The starting design is a 68-residue minibinder whose three helices lie against a DUF192 domain-containing protein from Eubacteriales.

Target sequence: MTTVSLENFRTGETIASSVMYADSFWPRLRGLLGRSPLKPYEGLWLIPCQQVHMFGMKYSLSIWFINSRGEVCYILDQLKPGKISPHIKEASSILELPVGWAQKTGTRVGDVLIQSVNH

Starting design: MSEAVKILLKQIKKDLKKLAKKELPKAEEALRVYQKILAEAEEESQKEMLQGMVNIMKAAVAKERAKQ

Backbone model:
């Protein structure tokens, strides 16, 4: 129910305006298998999470690995249906965004994301 | 297969055991969803991984049903 907004600290770019939290497997399955792609500036933040899979997905995603300091530590800007990400030990969470979103927003490994609660 | 696949399957087993204990009907729904995905899978490598996932899910659901 509660959503958050995300901004790239270095660039000032809005990354997302409606990000929902999930605790990895089940909420993600239910939210994404409804066959609707994430709309621009929507996202799903899987916490805790160090790896994702795309089984059952009908569209690609941008997958950002976030460490405990809020830094982007690894990016797969297009993870295709049926694929599996690497397991990233440094990551404490994973942010799922519309495909190509790292390129679109100029986000790169090392960038810090600033969150705020929407209300 | 790859180490990433092994880690993923271990995490799915963990997550599904938690879900089955907390909300068995939702774990049963997850199983039905992945059985459908398996039935529609086209690539052999996808089928093998999906079969493994379904087998893990079946075992978790069966275990919790036996307690009910």
């Amino acid at each position: 129910m509660t959503t958050v907004s995300l901004e790239n600290f270095r660039t000032g770019e809005t990354i997302a305006s409606s990000v929902m939290y999930a605790d990895s497997f089940w909420p993600r399955l239910r939210g994404l298998l409804g066959r609707s792609p994430l709309k621009p500036y929507e996202g799903l933040w899987l916490i805790p999470c160090q790896q994702v899979h795309m089984f059952g997905m009908k569209y690609s995603l941008s997958i950002w690995f976030i460490n405990s300091r809020g830094e982007v530590c690894y990016i797969l800007d297009q993870l295709k249906p049926g694929k599996i990400s690497p397991h990233i030990k440094e990551a404490s969470s994973i942010l799922e965004l519309p495909v190509g979103w790292a390129q679109k927003t100029g986000t790169r490994v090392g960038d810090v994301l600033i969150q705020s609660v929407n209300h | 297969m790859s180490e990433a696949v092994k880690i993923l399957l271990k995490q799915i087993k963990k997550d599904l055991k938690k879900l089955a204990k907390k909300e068995l009907p939702k774990a049963e729904e997850a199983l039905r969803v992945y059985q459908k995905i398996l039935a529609e899978a086209e690539e052999e490598s996808q089928k093998e991984m999906l079969q493994g996932m379904v087998n893990i899910m079946k075992a978790a659901v069966a275990k919790e049903r036996a307690k009910q």

Every structure and outcome here comes from comparing computed interfaces, and none is measured.

On helix 1 of the binder, A4 and L8 make backbone hydrogen bonds to target Q51. L8 also rests on target H53 and I84, I7 on H87, and D15 and L19 on target F25 and W26 respectively. On helix 2, K26, E29 and A30 gather around target W26, and E29 forms a salt bridge with target R30. Binder Y34 touches target F25, L29 and H53, while I37 meets target G56. Helix 3 covers target F55 with Q46, M49 and L50. Each round is compared with the parent sequence, the best design up to that point.

In round 1, the A30F variant is predicted to bind the target about as well as the parent sequence. Alanine touches target W26, whereas the phenyl ring reaches target L29 and L33, and binder K18 picks up target F25. The larger side chain seems to trade one hydrophobic contact for others without net profit, and A30 stays.

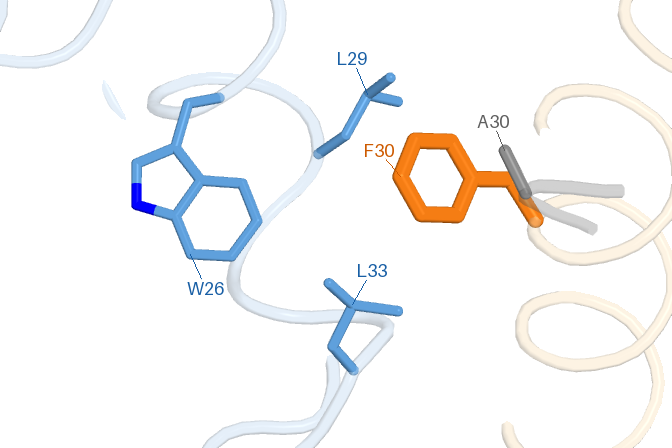
A30F beside target W26, L29 and L33, with the old side chain in gray, the new one in orange and target residues in blue. In every panel, a dashed line is a polar contact in that particular model; the text goes by what most predictions agree on, which may be fewer bonds.

If we introduce Y34F in round 2, we can expect steady binding. Without its hydroxyl, the ring keeps target L29 but exchanges F25 and H53 for W26 and L33. The binder settles differently, bringing its I12 to target L29 and its Q46 to target G56 and G82. These gains may offset the losses, and Y34 is retained.

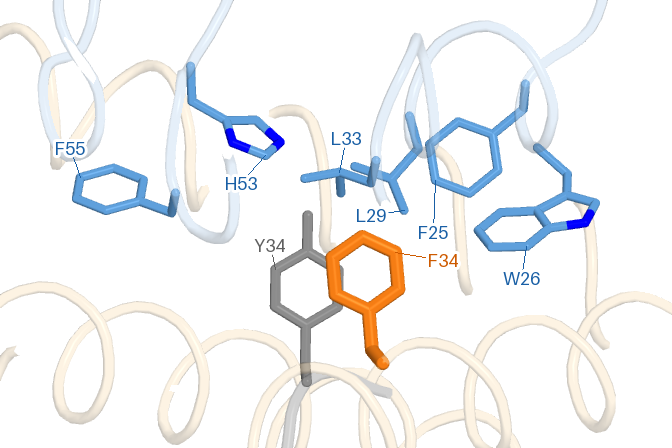
Y34F among target F25, W26, L29, L33 and H53.

Round 3 assesses E29Q, and its predicted binding is on par with that of the parent sequence. Neutral glutamine gives up the salt bridge to target R30, which it now only grazes, and leaves target W26. The charge pair apparently adds little here, as is common where water competes for charged groups. The swap is not kept.

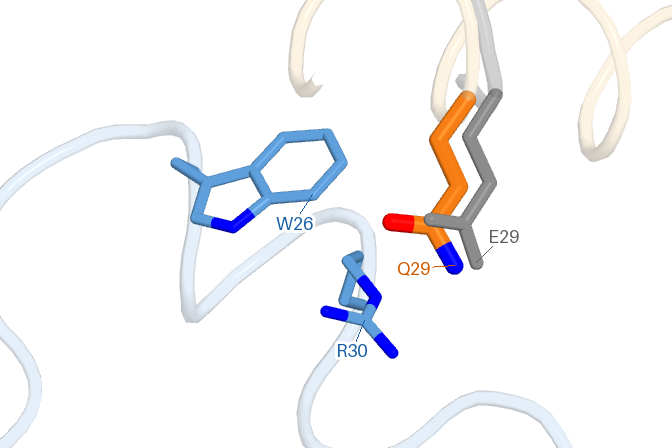
E29Q near target W26 and R30.

Summary for round 4, with A30Y, I37Y and M49Y: a predicted setback. In the parent sequence, A30 touches target W26, I37 target G56, and M49 target F55 and I84. The variant cannot be placed reliably. Three bulky rings may crowd the interface, but none can be blamed individually, and all are dropped.

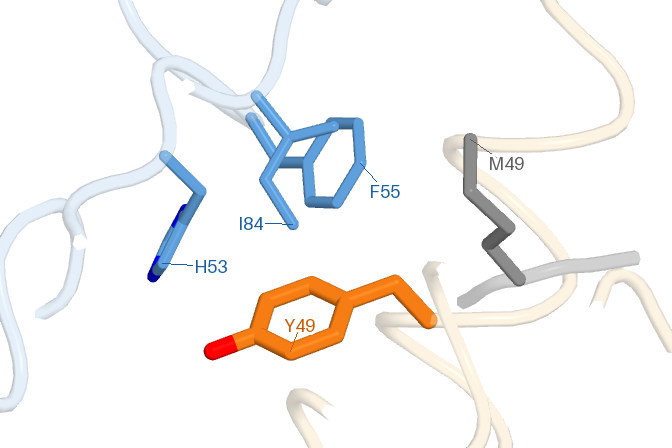
M49Y beside target H53, F55 and I84.

The L19I variant of round 5 is expected to bind about as avidly as the parent sequence. The side chain moves from target W26 to F25, which binder D15 releases. Binder Y34 gains a hydrogen bond to the backbone of target L29, and I37 reaches target F55. This looks like an even redistribution of contacts, and L19 remains.

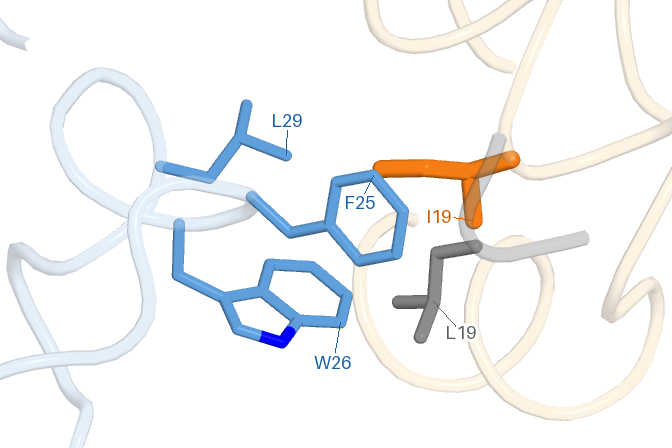
L19I next to target F25, W26 and L29.

With L8T and Q46H introduced in round 6, we can expect looser binding. The original L8 sits against target Q51, H53 and I84, and Q46 against target F55. Shorter, more polar threonine might underfill the leucine's space, but the variant has no dependable structure and the histidine could also be responsible. Neither swap is kept.

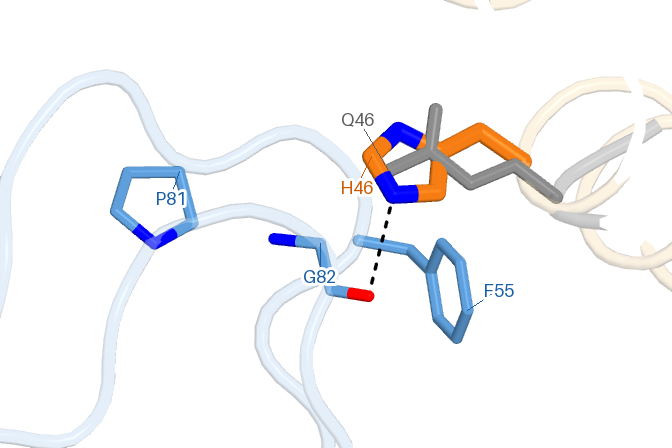
Q46H near target F55, P81 and G82.

Round 7 assesses E29Y with M49G, and predicted binding is stronger than that of the parent sequence. Y29 loses the glutamate's contacts with target W26 and R30 and finds no lasting replacement. G49 only brushes target F55, where methionine lay on both F55 and I84. Binder A4 gains target I84, but the contacts do not really explain the improvement. Both swaps go forward.

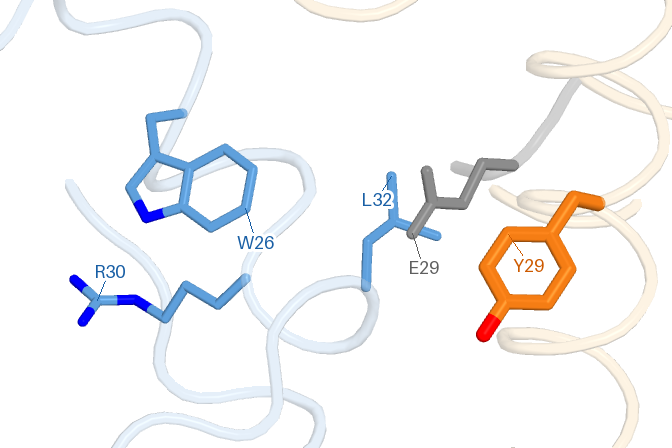
E29Y with target W26, R30 and L32.

Summary for round 8, with V33A and Y34E: a large predicted setback. Binder V33 has no consistent target partner, Y34 lies on target L29, and the variant's placement is uncertain. Since phenylalanine is tolerated at position 34, replacing the ring with a charge beside a leucine is a plausible cause, though V33A could also loosen the binder's own packing. Both are discarded.

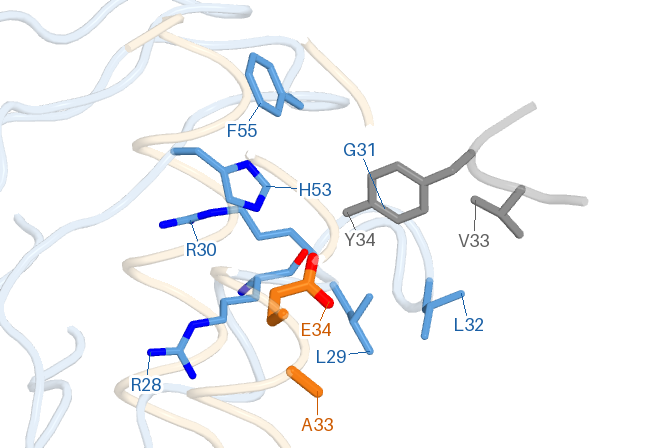
Y34E and V33A overlaid on the earlier design's pose, near target L29, R30, H53 and F55.

In round 9, the A30M variant is predicted to bind far more avidly than the parent sequence. Alanine has by now no regular contact with the target, while methionine reaches target W26. Binder D15 and L19 gain target L29 as Y34 leaves it, and K18 gains target F25. A flexible hydrophobic chain may fit where the rigid ring of round 1 brings no benefit, although the parent sequences differ. M30 is carried forward.

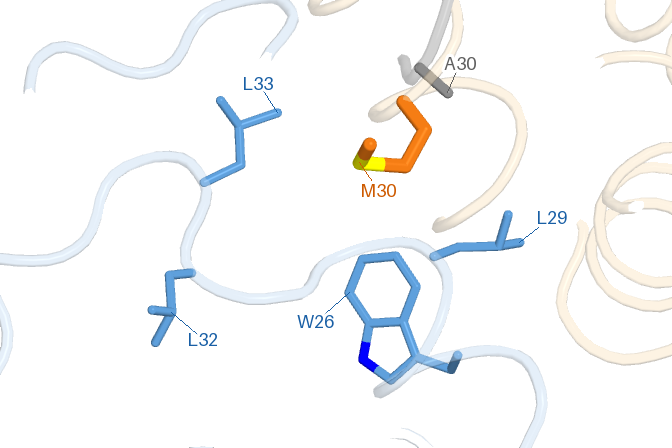
A30M among target W26, L29, L32 and L33.

If we introduce L8Y, K18Y and I37D in round 10, the prediction is much looser binding. Beforehand, L8 contacts target Q51, H53, F55 and I84, K18 contacts target F25, and I37 contacts target L33 and G56. No trustworthy arrangement emerges afterward. Aspartate in the isoleucine's nonpolar surroundings is a reasonable suspect, but the effects cannot be separated. The parent sequence stands.

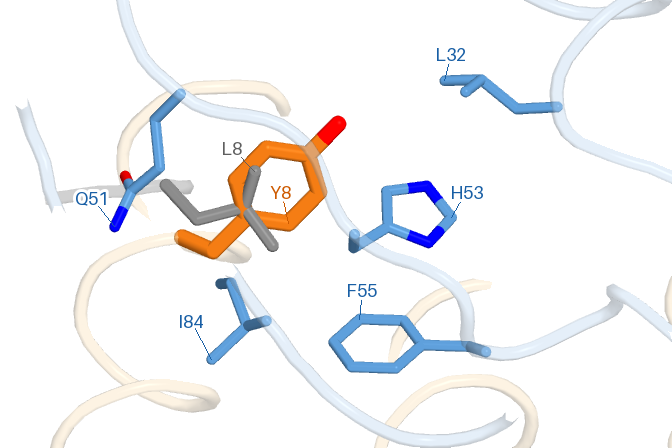
L8Y beside target Q51, H53, F55 and I84.

Round 11 assesses I37H, whose modelled binding is far weaker than that of the parent sequence. Histidine keeps target L33 but loses G56. Farther away, binder D15 loses its salt bridge to target R28, and K22 and E23 leave target F25. New contacts from binder V5, M30 and Y34 do not compensate. A polar ring probably fits this spot less well than an aliphatic chain, so I37 stays.

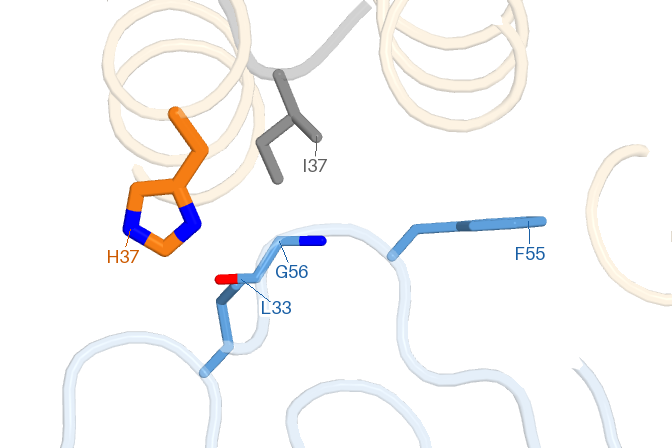
I37H against target L33, F55 and G56.

Summary for round 12, with Q46E and L50V: a neutral change in predicted binding. E46 preserves the glutamine's contact with target F55 and its hydrogen bond to the G56 backbone, and adds target G82. V50 still touches target F55, now joined by binder I37. The ring stays covered, which may explain the tolerance. Neither swap is adopted.

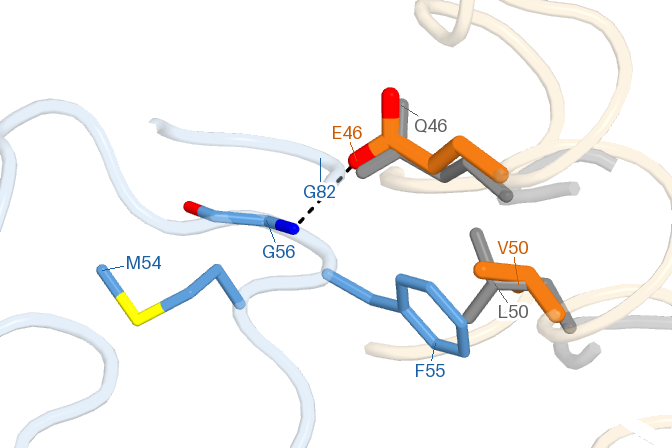
Q46E and L50V around target M54, F55, G56 and G82.

The round 13 variant, with K26P, E43T and Q46M, is expected to bind far less avidly than the parent sequence. K26 normally lies along target W26, loop residue E43 skims target G82 and K83, and Q46 engages target F55 and G56. How the variant would sit is unresolved. Proline may distort helix 2, and methionine lacks the glutamine's polar amide, so either could contribute. All three are rejected.

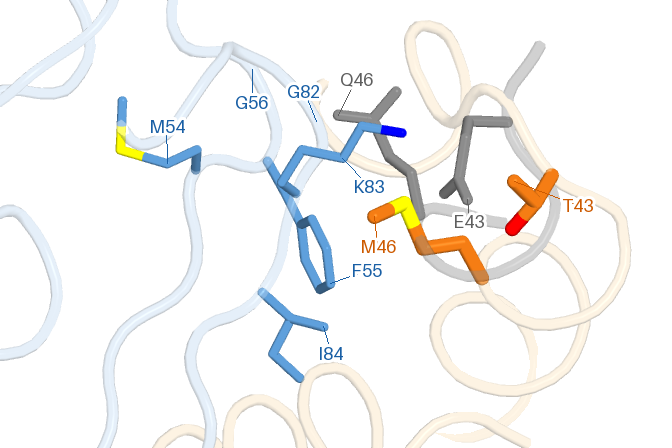
Q46M and E43T superimposed on the earlier design's pose, near target F55, G56, G82 and K83.

Introducing L19P in round 14 is expected to give much looser binding. Leucine here spans target F25, W26 and L29, and no credible placement is found with proline. Proline lacks the backbone NH that a helix uses for hydrogen bonding, so it probably disturbs helix 1 just where it meets this patch. L19 is retained.

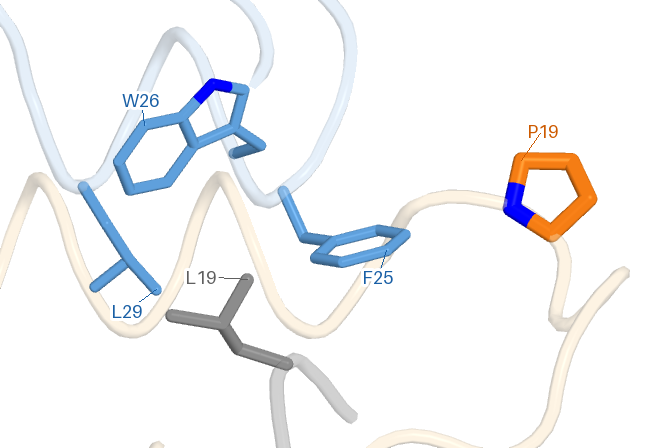
L19P laid onto the earlier design's pose, beside target F25, W26 and L29.

Round 15 assesses D15N with L50Y, and computed binding is far weaker than that of the parent sequence. N15 keeps target F25 but loses L29 and the salt bridge to R28, while Y50 touches target F55 as leucine does. Binder K18 and K22 leave target F25 and L19 leaves target L29, although binder L16, Y29 and M30 gain contacts. Either the lost charge or the added bulk could be the cause, and both swaps are dropped.

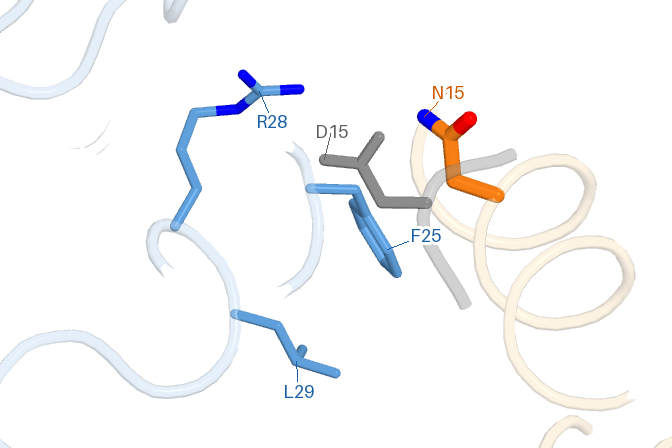
D15N near target F25, R28 and L29.

Summary for Q11E in round 16: a predicted neutral change. Glutamine rests on target H87, whereas glutamate hardly reaches it, and binder I12 gains target L29. Position 11 seems peripheral enough to accept a charge, and the parent sequence is unchanged.

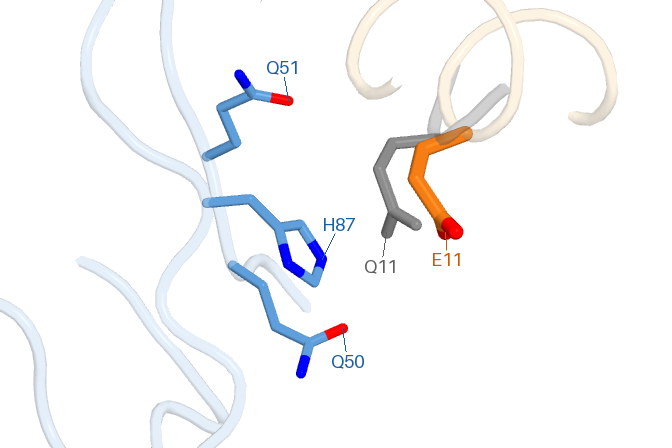
Q11E with target Q50, Q51 and H87.

In round 17, the variant with I12F and L19N is predicted to bind more avidly than the parent sequence. I12 has no persistent target contact, but F12 lies on target F25 and L29. N19 keeps target F25 and W26 and releases L29. Binder L16 gains target F25 and W26, and V5 gains target I84, while D15 loses target R28 and L29, and L8 stops packing against target Q51. The new ring may take over hydrophobic work from position 19, though neither swap is tested alone. Both go forward.

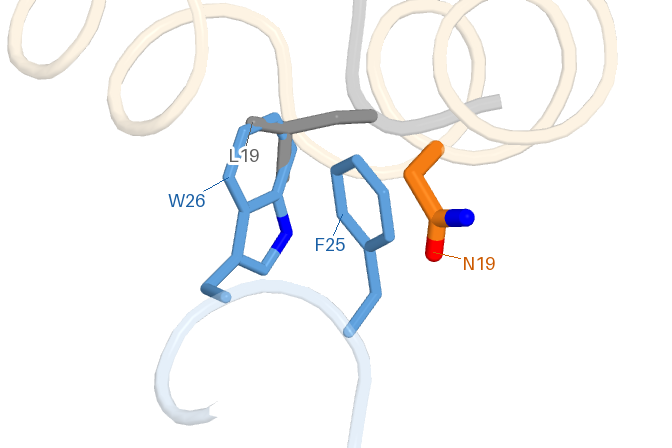
L19N beside target F25 and W26, with the old binder laid onto the new pose.

If we introduce L8Y, Q11N and Y29E in round 18, we can expect tighter binding. Y8 keeps the backbone hydrogen bond to target Q51 and the contacts with H53 and I84, and now leans on Q51 instead of F55. N11 grazes target H87, where Q11 has by now no firm contact. E29 turns a hydrogen bond with target R30 back into a salt bridge, and binder A4 loses target I84. Credit cannot be divided, but the result suggests that L8Y alone need not explain round 10. All three swaps are kept.

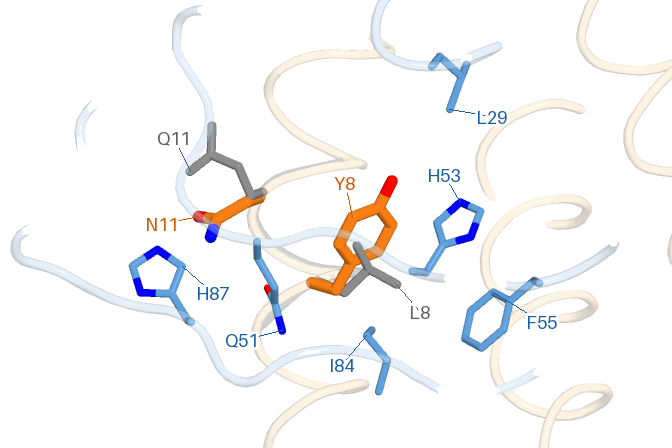
L8Y and Q11N near target Q51, H53, F55, I84 and H87.

The round 18 design is the best overall. It is predicted to bind far better than the start, with a confidently modelled interface, and differs from it by L8Y, Q11N, I12F, L19N, A30M and M49G.

Final design: MSEAVKIYLKNFKKDLKKNAKKELPKAEEMLRVYQKILAEAEEESQKEGLQGMVNIMKAAVAKERAKQ

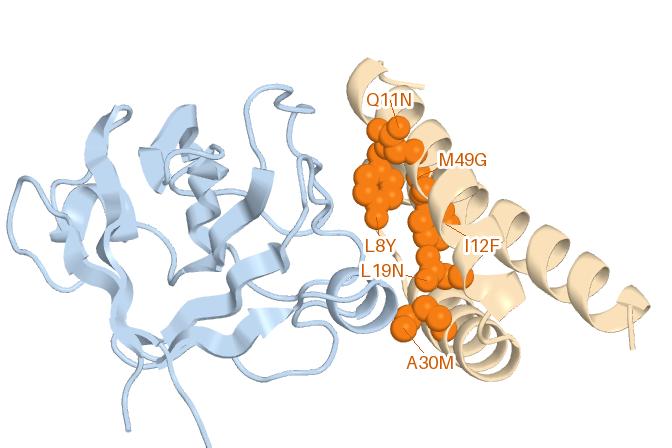
The whole final complex, with the target in pale blue, the binder in pale orange and side chains that differ from the start as orange spheres.

The predictions favor broad hydrophobic coverage of target F25, W26 and L29. Methionine at binder position 30 has the clearest support, with F12 and L16 alongside it, and in that company position 19 can be polar. Binder position 34 appears to want an aromatic ring near target L29, L33 and H53, and position 37 an aliphatic side chain against target L33. Leucine or tyrosine at binder position 8 suits target Q51, H53 and I84. Target F55 is covered by nonpolar binder L50 and M53 and by position 46, where glutamine or glutamate serves. Salt bridges to target R28 and R30 seem negotiable, since each is lost in a variant that improves.

The predictions disfavor proline in the contact helices and histidine at binder position 37. With less certainty, because the swaps come in combination, they also argue against acidic residues at binder positions 34 and 37, a small polar residue at 8, and tyrosine at 49 or 50 beside target F55.